User: A lysine on one of the target's helices sits against two aspartates and a tyrosine from my nanobody. The target is a RelE/StbE family addiction module toxin from Bacillota.

Target sequence: MSYKITYSKAFKKHYKKLSDTEKKQTKKKLKFFIENPTHPSLRTKKIQGTNGIWESSVNMDIRILWFYENNELIFLLDIGHHDILDKY

Starting nanobody: EVQLVESGGGLVQAGGSLRLFCAASGFTGNFLVMAWLRQAPGKRREWVAYIDLLKDTYYADSVRDRFTISRDNAKNTVSLQMNSLKPEDTAIYFCAAANGPIEDQDNVEGQMDHWGQGTQVTVSS

The two are predicted to dock like this:
């Protein structure tokens, strides 16, 4: 099953501030979000105490917060360093 | 089945403008990359511009600052605004899409997974 991807203003703003290397890594991971957002390479985990928010990893440092909007659509809520959950 | 259909080609005088449009069907997700390539008479097909899902854009040197690529992720459409056209821009223009990222700009063509039939652009002097 393939998903369409949408993203928040915050996600795009923070993505634009990433280094060129981090941007390239992020784009490589988007293939997995489209095909299988729980692919092992994403190290996806559900965030306890939230209303359906998930965390996936771009690399050792960069994380994406996201949720399922519906069965065909993923919403990328935010991207940043591993302490990103302090905001949520 | 995935289908890409181009439109907007035609005949234009040098210095003029055209806008190419491409619509995809038969695919429910997003393509990571959508692209325009062109093939001039007697030449190999070469990439012109591509745009990824986060809307980062890339242009061949020959068209930089004259052409603008854009996409609509919800509709899986891509367009190419071509300004300040020159006779050397005369070619068949192909819409293409990839399910993975472009890792080598020296072989953009080989990384495309789906192709349109092409639309003719002719720039008269």
């Amino acid at each position: 099953m393939s998903y369409k991807i949408t993203y928040s203003k915050a996600f795009k703003k923070h993505y634009k501030k990433l280094s060129d290397t981090e941007k390239k890594q992020t784009k490589k991971k988007l293939k997995f979000f489209i095909e299988n957002p729980t692919h092992p390479s994403l190290r996806t985990k559900k965030i306890q105490g939230t209303n359906g928010i998930w965390e996936s990893s771009v690399n050792m440092d960069i994380r994406i917060l996201w949720f399922y909007e519906n069965n065909e659509l993923i919403f990328l809520l935010d991207i940043g360093h591993h302490d990103i959950l302090d905001k949520y | 089945e995935v289908q890409l259909v181009e439109s907007g080609g035609g005949l234009v005088q040098a210095g003029g403008s055209l806008r190419l449009f491409c619509a995809a069907s038969g695919f429910t997700g997003n393509f990571l990359v959508m692209a325009w390539l062109r093939q001039a008479p007697g030449k190999r097909r070469e990439w012109v511009a591509y745009i990824d899902l986060l809307k980062d854009t890339y242009y061949a040197d020959s068209v930089r600052d004259r052409f603008t690529i854009s996409r609509d992720n919800a509709k899986n459409t891509v367009s190419l605004q071509m300004n300040s056209l020159k006779p050397e821009d005369t070619a068949i223009y192909f819409c293409a899409a990839a399910n993975g990222p472009i890792e080598d700009q020296d072989n953009v063509e080989g990384q495309m997974d789906h192709w349109g039939q092409g639309t003719q652009v002719t720039v008269s002097s």

How do they meet?

Advisor: Every structure and binding outcome here is computed, not measured. Numbering runs sequentially along each chain, with no antibody scheme. That lysine is target Lys27, which forms salt bridges with binder Asp52 and Asp56 and a hydrogen bond with Tyr58, all in CDR2. Binder Leu53 and Leu54 cover a neighbouring hydrophobic patch. CDR1 meets the target's N-terminal strand, while CDR3 reaches target Lys28 and Lys31.

User: Do Leu54 to Met and Asn99 to Thr together push affinity up or down?

Advisor: Up, by prediction, making this the current lead. Met54 keeps leucine's contacts with target Tyr7, Phe11, Tyr15 and Leu30 and adds a backbone hydrogen bond to Lys12. Binder Leu53 gains one to target Tyr7, and Thr99 in CDR3 keeps asparagine's to target Lys31. Neither mutation can be credited alone.

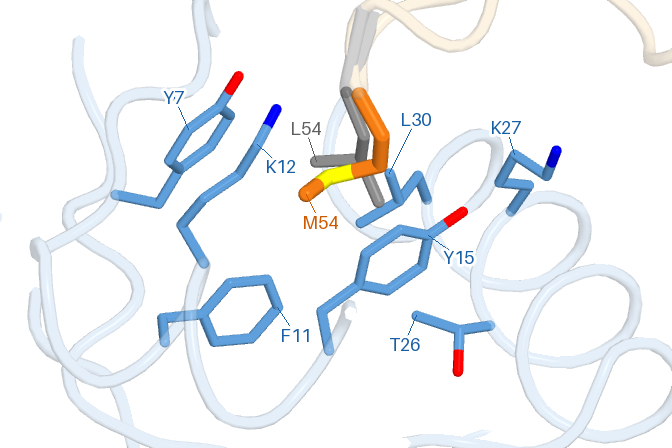
Leu54 to Met, with the old side chain gray, the new one orange, and target residues including Tyr7, Phe11, Tyr15 and Leu30 blue. Here and below, any dashes link polar atoms that lie close in one sampled model; the text counts only contacts that most of the models share.

User: Is the Leu53 to Phe variant going to bind worse than the current lead?

Advisor: Yes, it is predicted to be worse. The ring still rests on target Ile5 but trades Leu30 for Tyr7, and binder Thr99 loses its bond to target Lys31. Leucine's shape probably fits better.

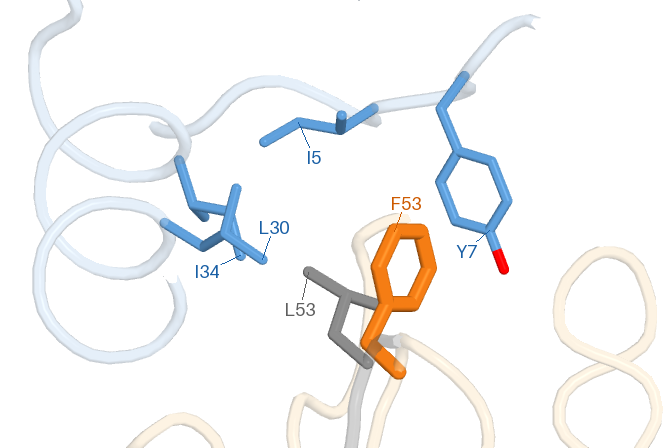
Leu53 to Phe beside target Ile5, Tyr7, Leu30 and Ile34.

User: Gain, loss or no change from Leu53 to Met with Thr99 to Arg?

Advisor: A predicted loss. Met53 leaves target Leu30 for Ile34, and Arg99 gives up the backbone bond to target Lys31, whose positive charge may repel it. Either mutation could be responsible.

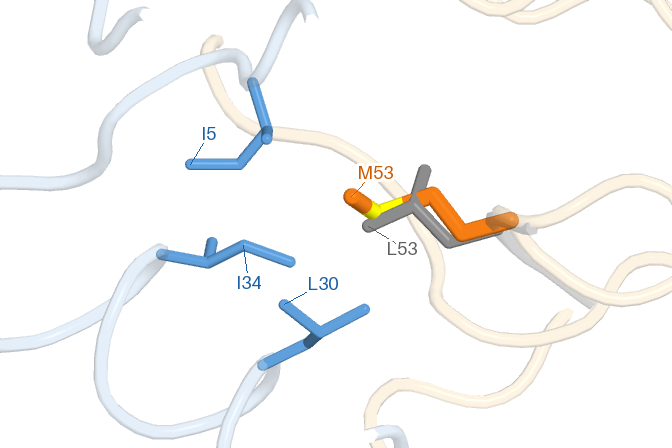
Leu53 to Met with target Ile5, Leu30 and Ile34.

User: What happens to binding if we go with Tyr58 to Phe?

Advisor: It is modelled as roughly unchanged, so the current lead stays. Removing the hydroxyl removes the hydrogen bond to target Lys27, which suggests that bond contributes little.

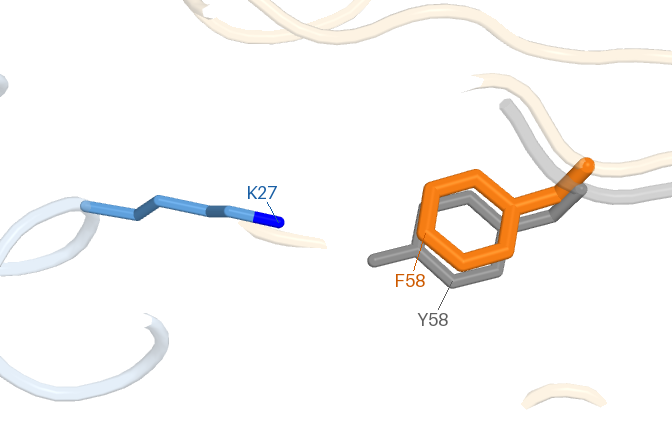
Tyr58 to Phe near target Lys27.

User: I'd welcome your opinion on whether Gly29 to His moves affinity up or down.

Advisor: Sharply down, in the prediction. This CDR1 glycine only grazes target Ser2, Tyr3, Lys4 and Ile34, whereas histidine presses against all but Lys4. The extra contact may be crowding, or the loop may need glycine's backbone freedom.

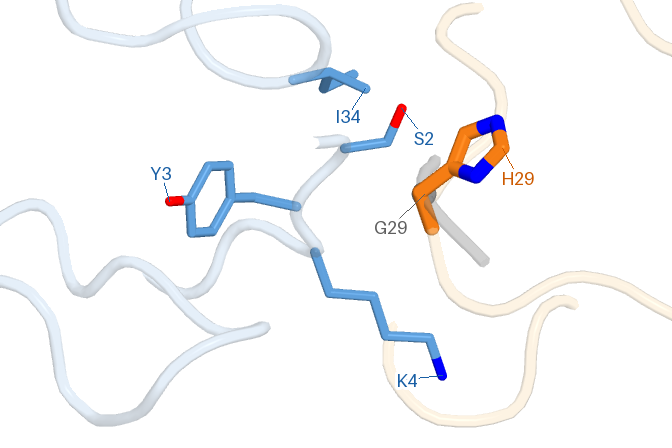
Gly29 to His among target Ser2, Tyr3, Lys4 and Ile34.

User: Will Gly29 to Ala with Thr99 to Glu bind worse?

Advisor: Yes, predicted binding is far worse. Ala29 settles against target Ser2, and Glu99 retains the backbone bond to target Lys31. These contacts don't explain the drop, though the previous round makes losing glycine a suspect.

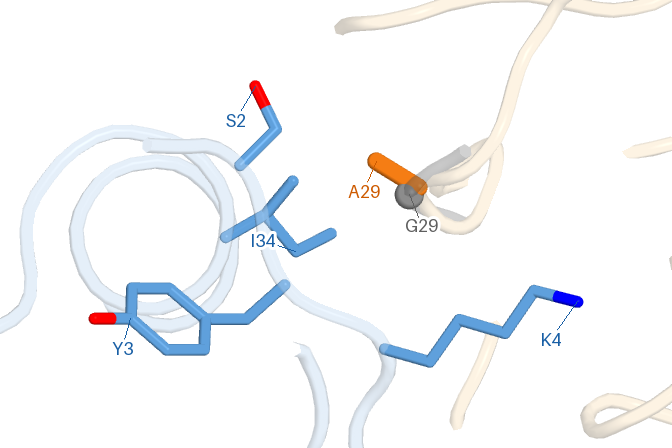
Gly29 to Ala beside target Ser2, Tyr3, Lys4 and Ile34.

User: Gain, loss or no change from Tyr58 to Trp?

Advisor: A computed loss. The hydrogen bond to target Lys27 goes, and target Lys4 switches its bond from the backbone of binder framework Ala74 to that of CDR1 Thr28. Since phenylalanine is tolerated without bonding to Lys27, tryptophan's bulk is the likelier problem.

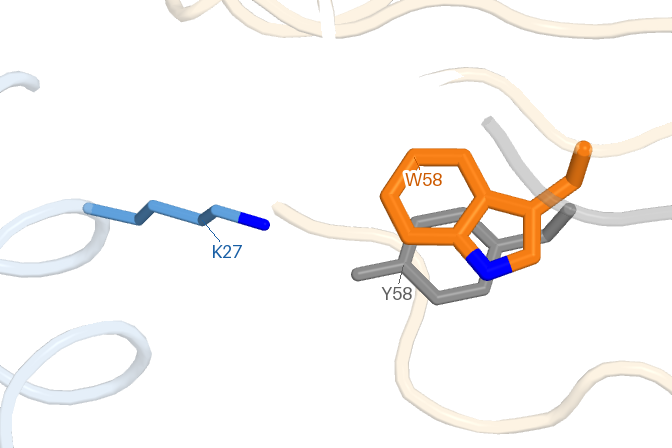
Tyr58 to Trp near target Lys27.

User: What happens with Asp56 to Lys?

Advisor: Predicted binding gets much weaker. Aspartate offers a hydrogen bond to target Tyr15 and a salt bridge to Lys27; with lysine, the nanobody has no reliable placement. Repulsion between the two lysines is a plausible cause.

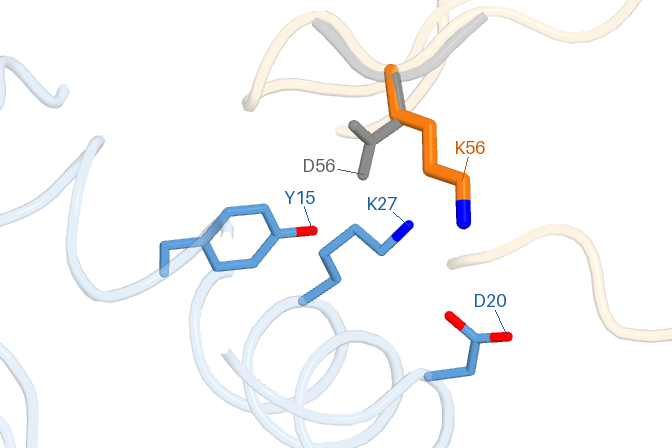
Asp56 to Lys, overlaid on the earlier design's pose, with target Tyr15, Asp20 and Lys27.

User: Does Pro101 to Tyr push affinity up or down?

Advisor: Down, as modelled. This CDR3 proline only brushes target Lys28 in the current lead, while tyrosine lies against Lys27 and bonds to its backbone. Elsewhere, binder Leu53 shifts from target Ile5 to Ile34, binder Thr99 releases target Lys31, and target Lys4 again switches partners. Accommodating the ring seems to disturb the wider interface.

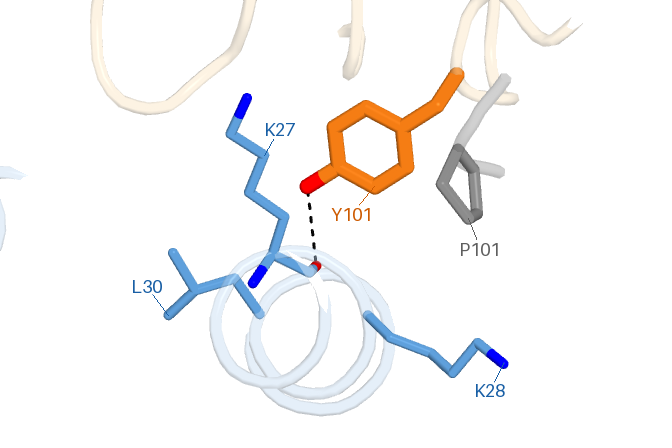
Pro101 to Tyr with target Lys27, Lys28 and Leu30.

User: Is Leu53 to Tyr going to bind worse?

Advisor: Yes, far worse by prediction. Leucine fits against target Ile5 and Leu30, but the tyrosine variant yields no trustworthy complex. A bulky ring with a polar tip probably suits this greasy spot poorly.

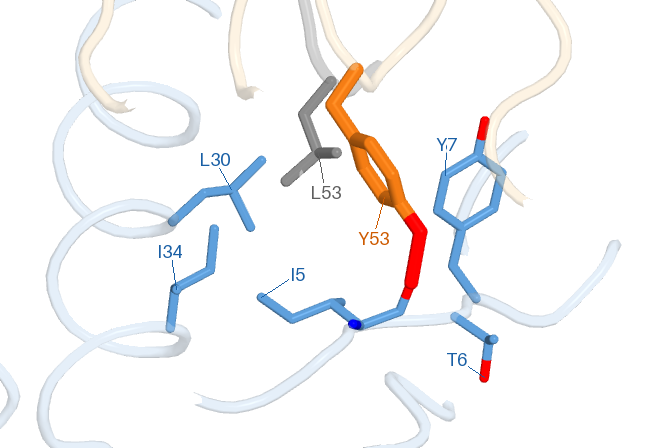
Leu53 to Tyr among target Ile5, Tyr7, Leu30 and Ile34.

User: Gain, loss or no change from Met54 to Trp?

Advisor: A large predicted loss, with the binding arrangement left uncertain. Flexible methionine nestles among target Tyr7, Phe11, Tyr15 and Leu30, where a rigid double ring probably lacks room.

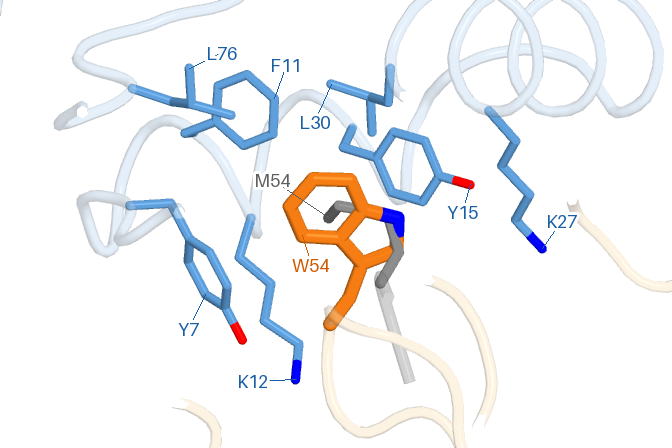
Met54 to Trp amid target Tyr7, Phe11, Tyr15 and Leu30.

User: What happens if we go with Gly29 to Ile?

Advisor: Expected binding gets much weaker, and no dependable complex emerges. A branched side chain probably cannot fit where glycine skims the target's N-terminal residues.

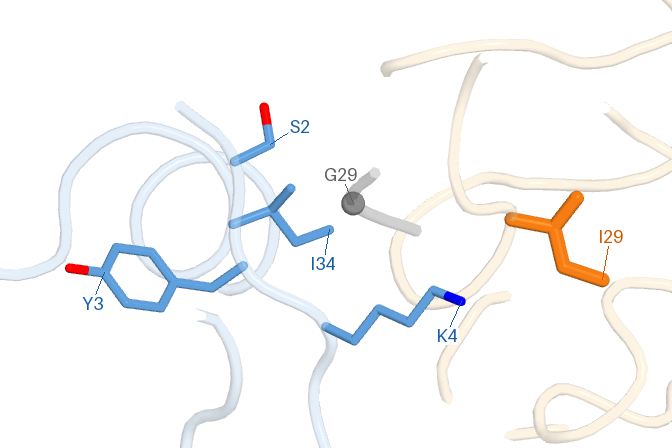
Gly29 to Ile, overlaid on the earlier design's pose, with target Ser2, Tyr3, Lys4 and Ile34.

User: Up or down for Gly29 to Arg with Glu109 to Asp?

Advisor: Far down, by prediction, with the nanobody's position unresolved. Glu109 in CDR3 has no consistent contact with the target, so replacing the glycine is the likelier cause, though this round doesn't separate them.

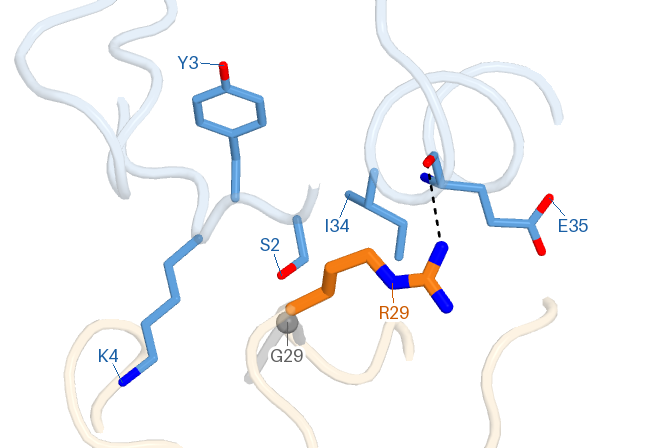
Gly29 to Arg near target Ser2, Tyr3, Lys4, Ile34 and Glu35.

User: Is Gly100 to Ser going to bind worse?

Advisor: No, it is predicted to bind better and becomes the current lead. This CDR3 glycine hardly reaches target Lys31, whereas serine hydrogen-bonds to it. A small polar group seems well suited beside that charged residue.

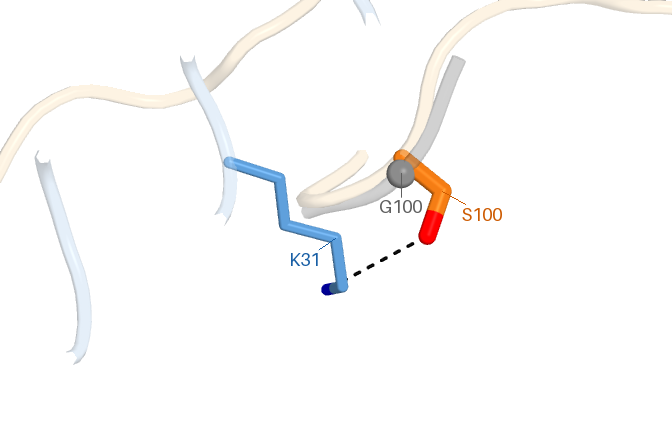
Gly100 to Ser beside target Lys31.

User: Gain, loss or no change from Gly29 to Ala with Asp52 to Leu?

Advisor: A large computed loss, leaving no credible placement. Leucine cannot reproduce Asp52's salt bridge to target Lys27, but the sensitive glycine changes too, so the blame can't be apportioned.

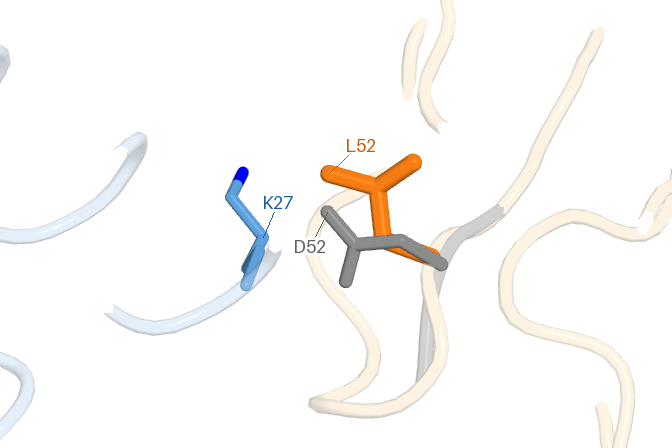
Asp52 to Leu, overlaid on the earlier design's pose, with target Lys27.

User: What happens to binding with Asp56 to Leu?

Advisor: It is predicted to weaken greatly, and the new contacts can't be read reliably. Leucine can make neither of aspartate's polar links to target Tyr15 and Lys27. With lysine also faring badly, losing the carboxylate may be enough to hurt.

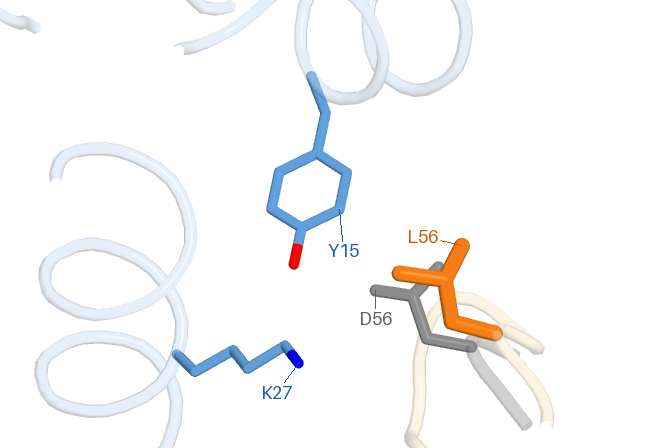
Asp56 to Leu with target Tyr15 and Lys27.

User: Does Pro101 to Asp push affinity up or down?

Advisor: Up, in the prediction, so it joins the current lead. Proline rests on target Lys28 in the Ser100 design; aspartate instead lies along Lys27 and forms a salt bridge, the likely source of the gain. Binder Thr28 and Thr99 add hydrogen bonds to target Lys4 and Lys31, respectively. In exchange, binder Leu32 leaves target Ile34, and binder Asp56 loses both polar links.

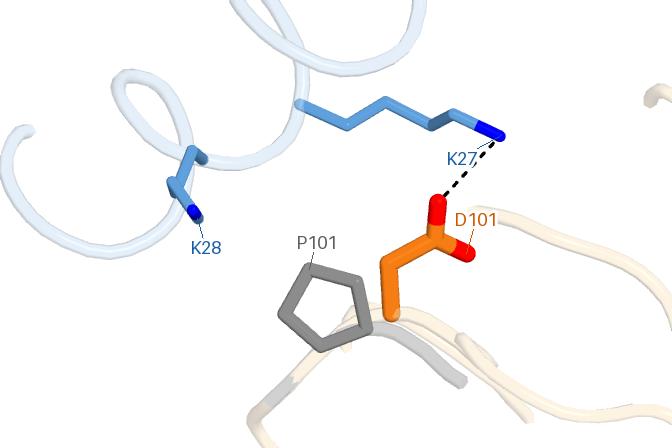
Pro101 to Asp beside target Lys27 and Lys28.

User: Which design comes out best, and what does this target want?

Advisor: The best carries Leu54 to Met, Asn99 to Thr, Gly100 to Ser and Pro101 to Asp. It is predicted to bind far better than the start, with a confidently modelled interface.

Its sequence: EVQLVESGGGLVQAGGSLRLFCAASGFTGNFLVMAWLRQAPGKRREWVAYIDLMKDTYYADSVRDRFTISRDNAKNTVSLQMNSLKPEDTAIYFCAAATSDIEDQDNVEGQMDHWGQGTQVTVSS

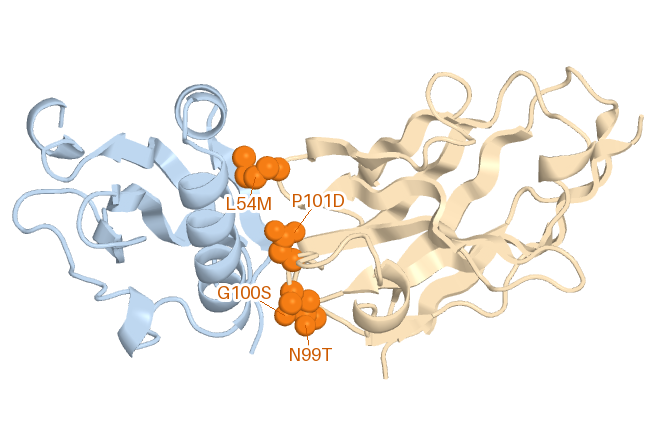
The whole final complex, target pale blue and binder pale orange, with side chains that differ from the start as orange spheres.

The predictions favor acidic side chains around target Lys27, here binder Asp52 and Asp101, and small polar ones near target Lys31, here Thr99 and Ser100. On the hydrophobic patch they favor moderate, nonaromatic side chains: binder Leu53 against target Ile5, and binder Met54 among target Tyr7, Phe11, Tyr15 and Leu30. Binder Thr28 and Asn30 hold the target strand at Lys4 and Ile5.

They also favor keeping binder Gly29, since every variant replacing it fares far worse. Asp56 looks worth keeping too, although its replacements are assessed only before Asp101 arrives. Binder position 58 accepts tyrosine or phenylalanine. The predictions argue against tryptophan at 54 or 58, phenylalanine or tyrosine at 53, and tyrosine at 101.